Designing a nanobody against a DUF488 domain-containing protein

The target was a DUF488 domain-containing protein from Nitrospirota, possibly a single domain of a longer chain. The site spanned helices and neighbouring loops, with a mixture of aromatic, aliphatic, polar and charged side chains. The binder was a nanobody (VHH) of 123 residues.

Target sequence: MRLITRSFDNIPPEDQGYTVYAISTTKPQRYRDVTILWLFVPTYDAQIEYNKTKDSNKLNERMITILKHRASAIEDWVKSNSNAKICLVCWENLASCHRKLVADAIREAGEKAGVSVIVDIG

Starting nanobody sequence: QVQLVESGGGLVQAGGSLRLSCAASGRTFSEDHNAWFRQAPGKEREFVAAVNPDGFTDYADSVKGRFTISRDNAKNTVFLQMNSLKPEDTAVYYCAARVLVDSGYGYPLEEYWGQGTQVTVSS

A model of the two together, with the target as the first chain:
Amino acid sequence: MRLITRSFDNIPPEDQGYTVYAISTTKPQRYRDVTILWLFVPTYDAQIEYNKTKDSNKLNERMITILKHRASAIEDWVKSNSNAKICLVCWENLASCHRKLVADAIREAGEKAGVSVIVDIG
Amino acid sequence: QVQLVESGGGLVQAGGSLRLSCAASGRTFSEDHNAWFRQAPGKEREFVAAVNPDGFTDYADSVKGRFTISRDNAKNTVFLQMNSLKPEDTAVYYCAARVLVDSGYGYPLEEYWGQGTQVTVSS
Repeated sequence: MRLITRSFDNIPPEDQGYTVYAISTTKPQRYRDVTILWLFVPTYDAQIEYNKTKDSNKLNERMITILKHRASAIEDWVKSNSNAKICLVCWENLASCHRKLVADAIREAGEKAGVSVIVDIG
Repeated sequence: QVQLVESGGGLVQAGGSLRLSCAASGRTFSEDHNAWFRQAPGKEREFVAAVNPDGFTDYADSVKGRFTISRDNAKNTVFLQMNSLKPEDTAVYYCAARVLVDSGYGYPLEEYWGQGTQVTVSS
């Protein structure tokens, strides 16, 4: 598996062969056709809490727990996509975005499943 | 445009079971984030369970192993199966949905709530 993470402003050109998924609850209108991969989106209650507090550290703590609860599903997804080139996109700048946590969970699942995962976080 | 109606609440003895239903009108659930919340007297509304559009489920720690959320897209209905009920589960239970809406400036989520259904667990 080749995995990259990007913001919506930095999606690679289509001819590079990446399948693009959003991992955010919202999308820009110009990317309305991008599929949301709900496996990596925060839970309903985590989204509500973040909208009230704007506390990205607390959201990241919640995401660590969420991804641990989803560990088996992530492993199955990695097995199903073992030869894929995938780009995960969200709104946030890298320093405050959960896409690094998601990339780490995918790498860990790849180790457990015996799937090589090459990751470029951007 | 979305209306949510809960049903299936009532009075039950501790250790008993109830099944809550949430019927939607105005759109299908297939791309919705669906959840159950509850509010006990004198407490803030708290998260119970959620199901994502891809079918993944999440639960509050207090209900794990006892409650099961499910969705029937053909019936446009979300369920909460509540087993091994405790007096602490006594609350008004609310169905919620979040949907993507084309606003012309992006796809913000819209949030919809049902009216609530009372669940009372007697000791």

All structures and binding effects here were model predictions, and experiments might show otherwise. Residues were numbered sequentially along each chain, without an antibody scheme; they belong to the binder unless assigned to the target. Each design was made from, and compared with, the best sequence so far, called the parent sequence.

Design 1 introduced His33Ser in CDR1, where the histidine lay against target Trp38 and Tyr44. The result was a large predicted gain, and this became the parent sequence. Serine kept the Tyr44 contact and gave up Trp38, suggesting that the imidazole ring had been too bulky for the space beside these aromatics.

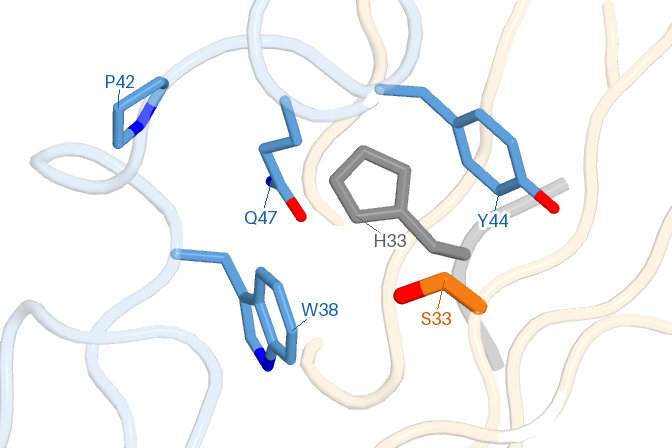
His33Ser near target Trp38, Pro42, Tyr44 and Gln47, with the old side chain gray, the new one orange and target residues blue. Dashes in these pictures mark polar contacts in a single prediction; some don't hold up in repeat predictions, and the text doesn't count them.

Design 2 carried Asp54Glu in CDR2. The aspartate touched target Trp38 and hydrogen-bonded to its backbone. Computed binding went down, and the edit was dropped. Glutamate preserved both interactions, but Asp58 lost its salt bridge to target Arg70 and sat near the like charge of target Asp45. The longer acid may have displaced the loop without offering anything in return.

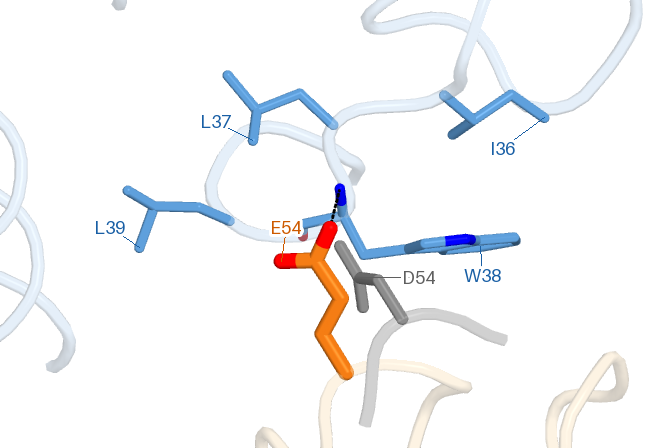
Asp54Glu beside target Ile36, Leu37, Trp38 and Leu39.

In design 3, Asp102Gln replaced a CDR3 residue that only grazed target Gln29. The edit was predicted to be neutral and was not retained. Glutamine made the same marginal contact, so the charge apparently mattered little in this parent sequence.

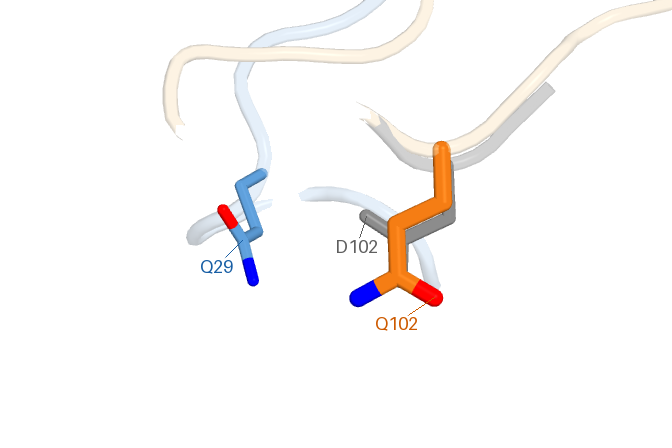
Asp102Gln near target Gln29.

Design 4 combined Ser33Phe + Leu100Asn + Leu109Val, at positions contacting target Tyr44, Thr26 and Thr25, respectively. Predicted binding was far weaker, and the parent sequence stood. No reliable complex emerged. Renewed crowding at position 33 was plausible, although replacing the two CDR3 leucines could also have contributed.

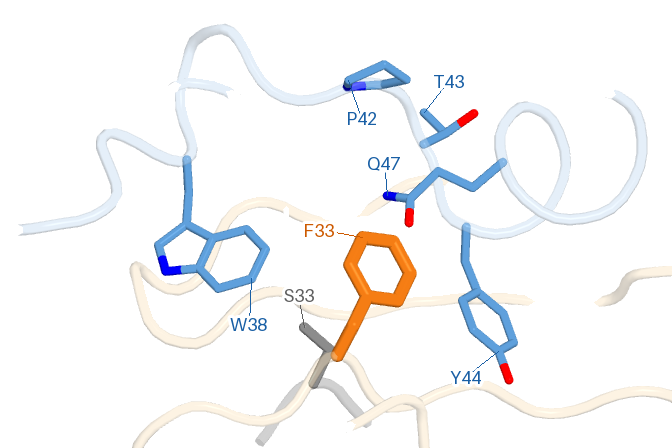
Ser33Phe among target Trp38, Pro42, Thr43, Tyr44 and Gln47.

Design 5, Asp54Ser + Phe56Val, altered the hydrogen-bond partner of target Trp38 and a ring resting on target Leu39 and Arg70. It greatly underperformed in silico and was discarded. Its placement was uncertain; shortening both side chains may have left CDR2 with too little reach.

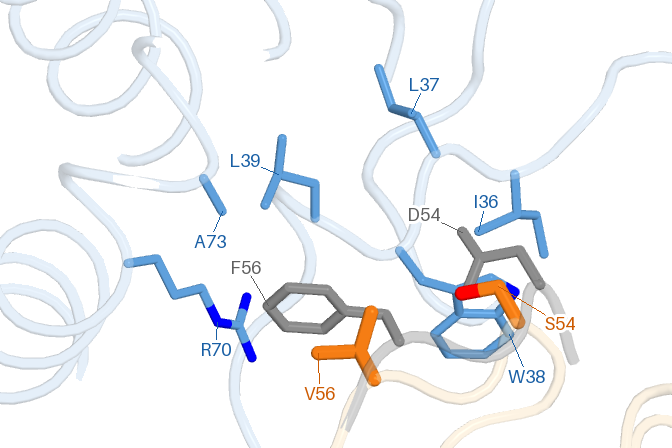
Asp54Ser + Phe56Val with target Ile36 to Leu39, Arg70 and Ala73.

Design 6 made the edits Glu31Tyr + Ser33Tyr + Asp102His. Glu31 had no consistent partner, Ser33 touched target Tyr44, and Asp102 brushed target Gln29. A large predicted loss ruled the set out. The model found no dependable binding mode, which again fitted crowding at position 33 without isolating it.

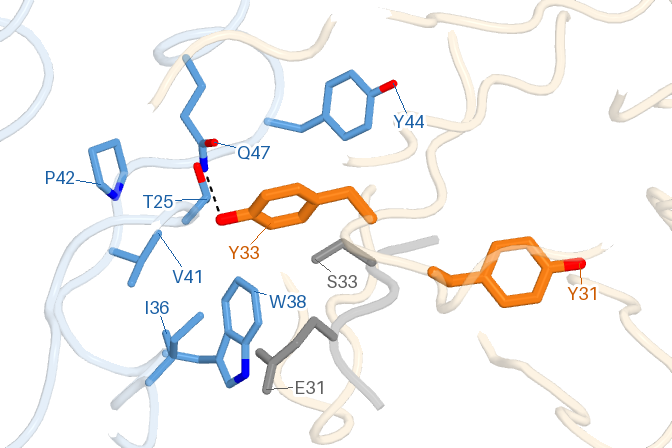
Glu31Tyr + Ser33Tyr near target Thr25, Ile36, Trp38 and Tyr44.

Design 7 paired Ser33Thr + Phe56Val, changing the serine against target Tyr44 and the ring against target Leu39 and Arg70. The pair was predicted to be deleterious and was set aside. Threonine still met Tyr44, whereas valine scarcely reached Leu39 and Arg70. Lost packing was a likely cause, though threonine's extra methyl group may have added to it.

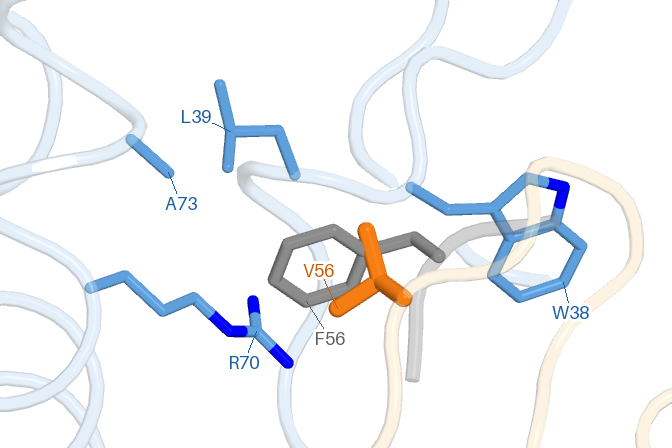
Phe56Val facing target Trp38, Leu39, Arg70 and Ala73.

Design 8 contained Leu100Lys + Gly106Ser in CDR3. The leucine contacted target Thr26, while the glycine skimmed target Lys27 and Gln29. Computed binding went up, making this the new parent sequence. Ser106 met target Trp91, Lys100 had no stable partner, and Tyr107 lost its backbone hydrogen bond to target Lys27. Serine may have favored a different loop shape, but the contacts did not clearly explain the gain.

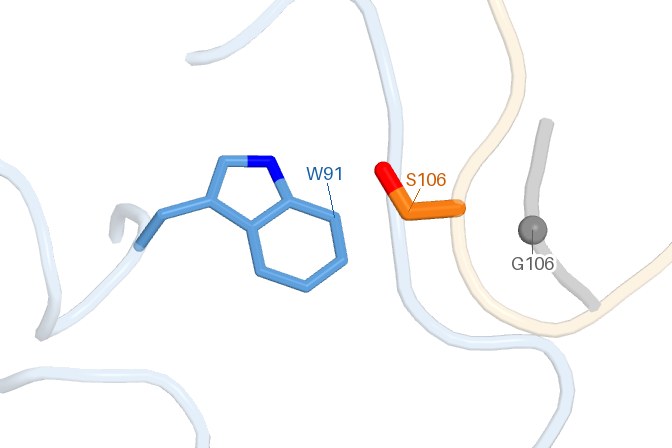
Gly106Ser beside target Trp91, with the old binder laid onto the new pose.

Design 9 comprised Ser33Met + Asp58Glu + Tyr107Phe. Ser33 touched target Tyr44, Asp58 met target Thr43 and formed the Arg70 salt bridge, and Tyr107 lightly contacted target Thr26 and Lys27. Computed binding fell sharply, so none was kept. Methionine reached target Trp38, Tyr44 and Gln47, glutamate preserved the salt bridge, and Phe107 lay against target Asn51. However, Asp54 and Phe56 lost their hydrogen bond and packing, respectively, with target Trp38, perhaps because methionine wedged CDR2 away.

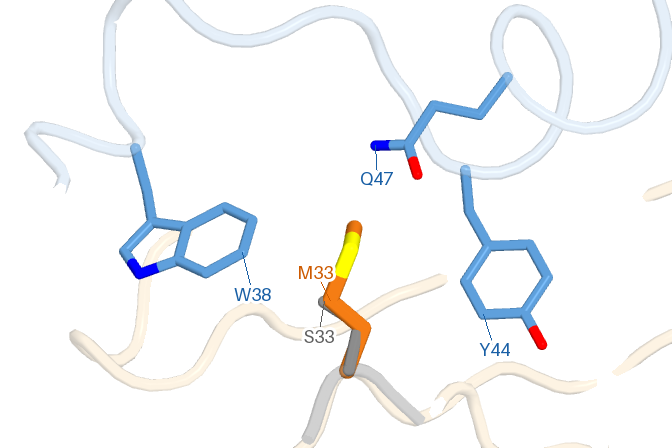
Ser33Met among target Trp38, Tyr44 and Gln47.

Design 10 brought together Ala35Trp + Asp58Glu + Tyr105Val. Ala35 abutted target Tyr44, Asp58 engaged target Thr43 and Arg70, and Tyr105 glanced off target Lys27 to Gln29 and Trp91. This was predicted to be strongly deleterious and was rejected. The complex could not be modelled reliably; an indole in a space fitted to a methyl group was the most obvious suspect.

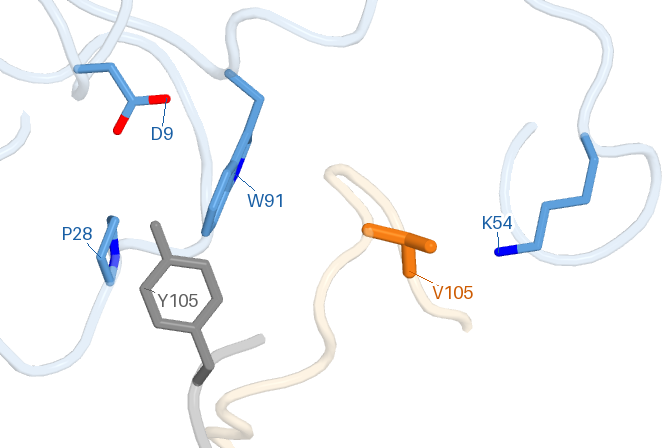
Tyr105Val near target Asp9, Pro28, Lys54 and Trp91, with the variant laid onto the earlier design's pose.

In design 11, Asn52Ile + Ala97Ile replaced an asparagine against target Trp38 and an alanine whose backbone hydrogen-bonded to target Tyr44. Predicted binding was much weaker, leaving the parent sequence unchanged. No trustworthy pose was obtained. Either branched side chain might have disturbed the close approach to these aromatics.

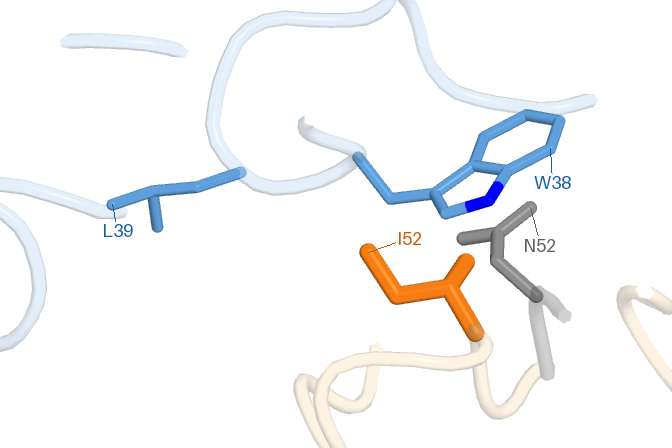
Asn52Ile beside target Trp38 and Leu39.

Design 12 was Ser33Ala + Ala50Ile + Phe56Val. The first two positions touched target Tyr44, and Phe56 covered target Trp38, Leu39 and Arg70. It brought a large predicted loss and went no further. With no dependable pose, crowding by isoleucine and loss of the phenyl ring were both plausible, and Ala33 could not be judged separately.

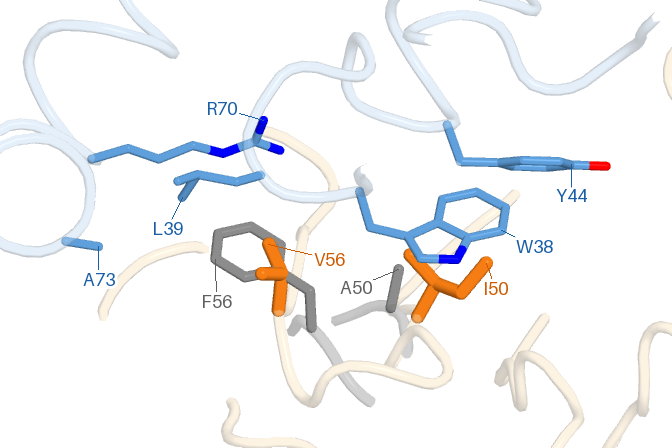
Ala50Ile + Phe56Val with target Trp38, Leu39, Tyr44, Arg70 and Ala73.

Design 13, Asp54Asn + Tyr105Asp, changed the aspartate bonded to the target Trp38 backbone and the tyrosine skirting target Lys27 to Gln29 and Trp91. It underperformed in silico and was not adopted. The binder shifted, Asn54 touched Trp38 without the hydrogen bond, and Asp105 only brushed Trp91. Losing either the bond or the aromatic surface could have been responsible.

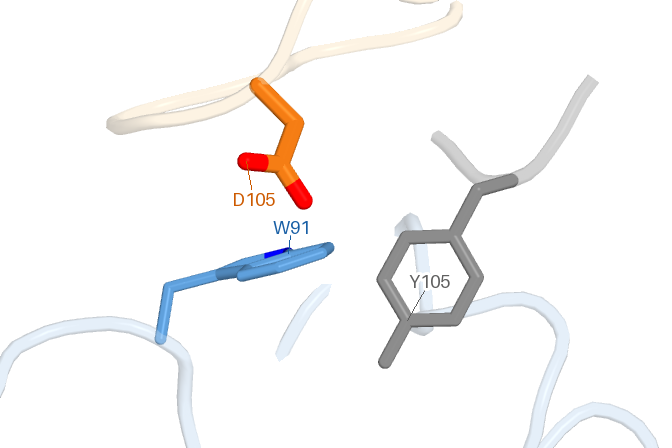
Tyr105Asp near target Trp91, with the old binder laid onto the new pose.

Design 14 made the single edit Ser33Val, against target Tyr44. Predicted binding was weaker, so serine stayed. Valine contacted target Trp38 as well as Tyr44, much as histidine had. Extra contact was evidently no advantage here, and the position appeared to suit a small, possibly polar, side chain.

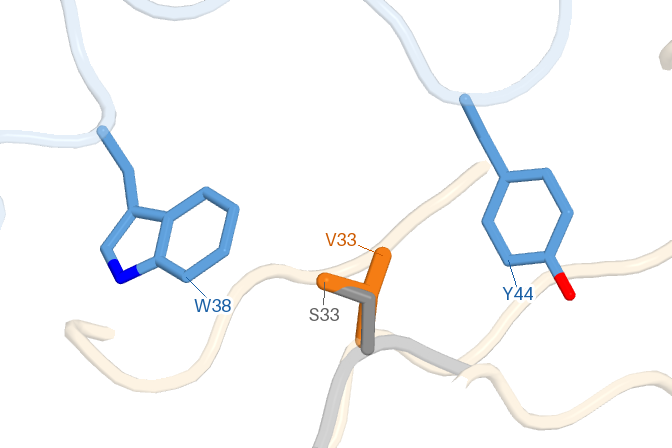
Ser33Val next to target Trp38 and Tyr44.

Design 15 joined Ala35Val + Tyr105Trp, enlarging the alanine against target Tyr44 and the tyrosine at the fringe of target Lys27 to Gln29 and Trp91. Computed binding went down, and both were dropped. Val35 still touched Tyr44 and Trp105 rested on Gln29, but the binder moved. Framework Glu44 gained a salt bridge to target Lys52, while Phe37 and Ala97 lost their hold on target Tyr44 and Phe56 left target Trp38. Added bulk probably unseated the central packing.

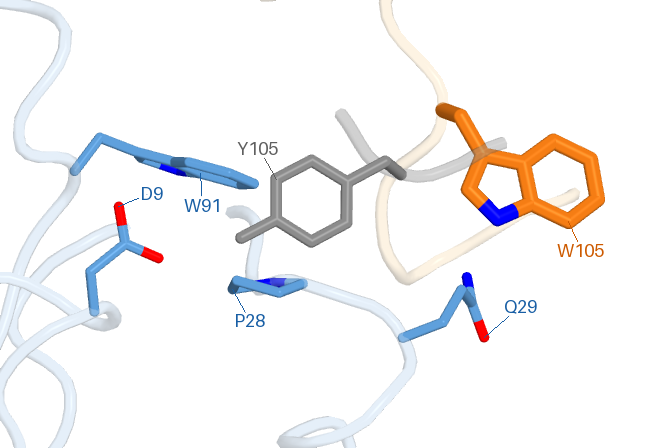
Tyr105Trp near target Asp9, Pro28, Gln29 and Trp91.

Design 16 introduced Asp54Gln + Lys100Gln + Ser103Tyr. Asp54 bonded to the target Trp38 backbone, while Lys100 and Ser103 had no persistent partners. It greatly outperformed the parent sequence in silico and replaced it. Gln54 hydrogen-bonded to the backbones of target Trp38 and Leu39, and Asn52 also bonded to that of Trp38. Gln100 touched target Thr26 and bonded to the backbone of target Lys27, whereas Tyr103 found no lasting contact. Glutamine combines reach with a hydrogen-bond donor, which glutamate lacks, and the new bonds probably outweighed the loss of the Asp58 salt bridge and the Ala97 hydrogen bond. No edit's share was isolated.

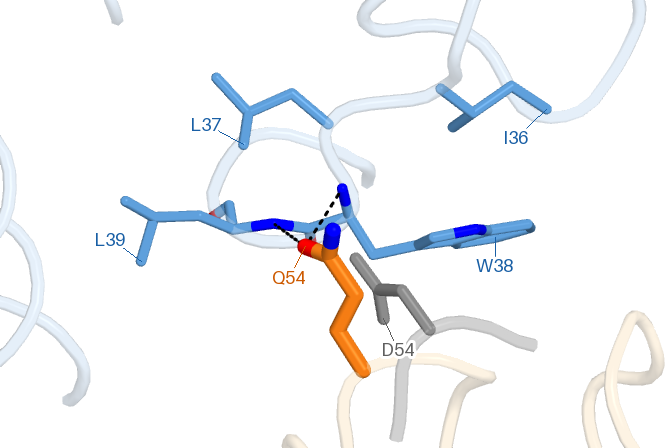
Asp54Gln beside target Ile36, Leu37, Trp38 and Leu39.

Design 17 carried Asn34Thr + Arg98Leu. Asn34 grazed target Tyr44, while Arg98 lay along target Tyr44 and Ile48 and hydrogen-bonded to target Gln47. The predicted loss was large, and the parent sequence was retained. Thr34 remained marginal, and Leu98 contacted Tyr44 and Gln47, with a backbone bond to the tyrosine. The binder shifted, breaking the links of Asp102 to target Gln29 and Arg32 and of Gly104 to Gln29. Arginine's length and polar tip may have held CDR3 in register.

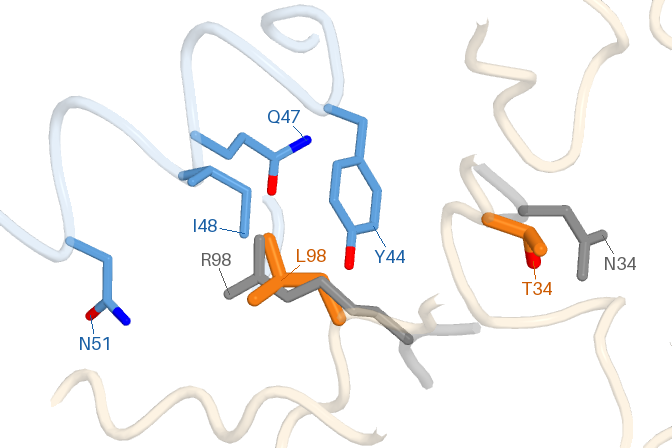
Asn34Thr + Arg98Leu with target Tyr44, Gln47, Ile48 and Asn51.

Design 16 was the best overall, with a confidently modelled interface and far stronger predicted binding than the start. It differed from the start by His33Ser + Asp54Gln + Leu100Gln + Ser103Tyr + Gly106Ser.

Final nanobody sequence: QVQLVESGGGLVQAGGSLRLSCAASGRTFSEDSNAWFRQAPGKEREFVAAVNPQGFTDYADSVKGRFTISRDNAKNTVFLQMNSLKPEDTAVYYCAARVQVDYGYSYPLEEYWGQGTQVTVSS

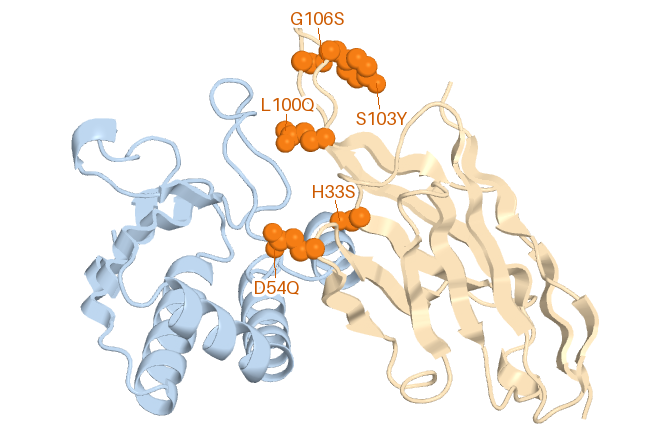
The final complex, with the target pale blue, the binder pale orange and side chains that differ from the start as orange spheres.

Overall, the predictions favored a binder that left room for target Tyr44, surrounding it with small side chains at Ser33, Ala35 and Ala50, alongside Phe37 and the long Arg98, which also bonded to target Gln47. Around target Trp38 and Leu39, they favored amides at Asn52 and Gln54 to engage the backbone, and an aromatic Phe56 extending to target Arg70 and Ala73. The target loop from Thr25 to Arg32 was met by polar Gln100 and Asp102, with packing from Tyr107 and Leu109. The predictions argued against bulk at position 33 and glutamate at 54 and, on the weaker evidence of combined edits, against enlarging positions 35 and 50, shrinking Phe56 or replacing Arg98 with leucine.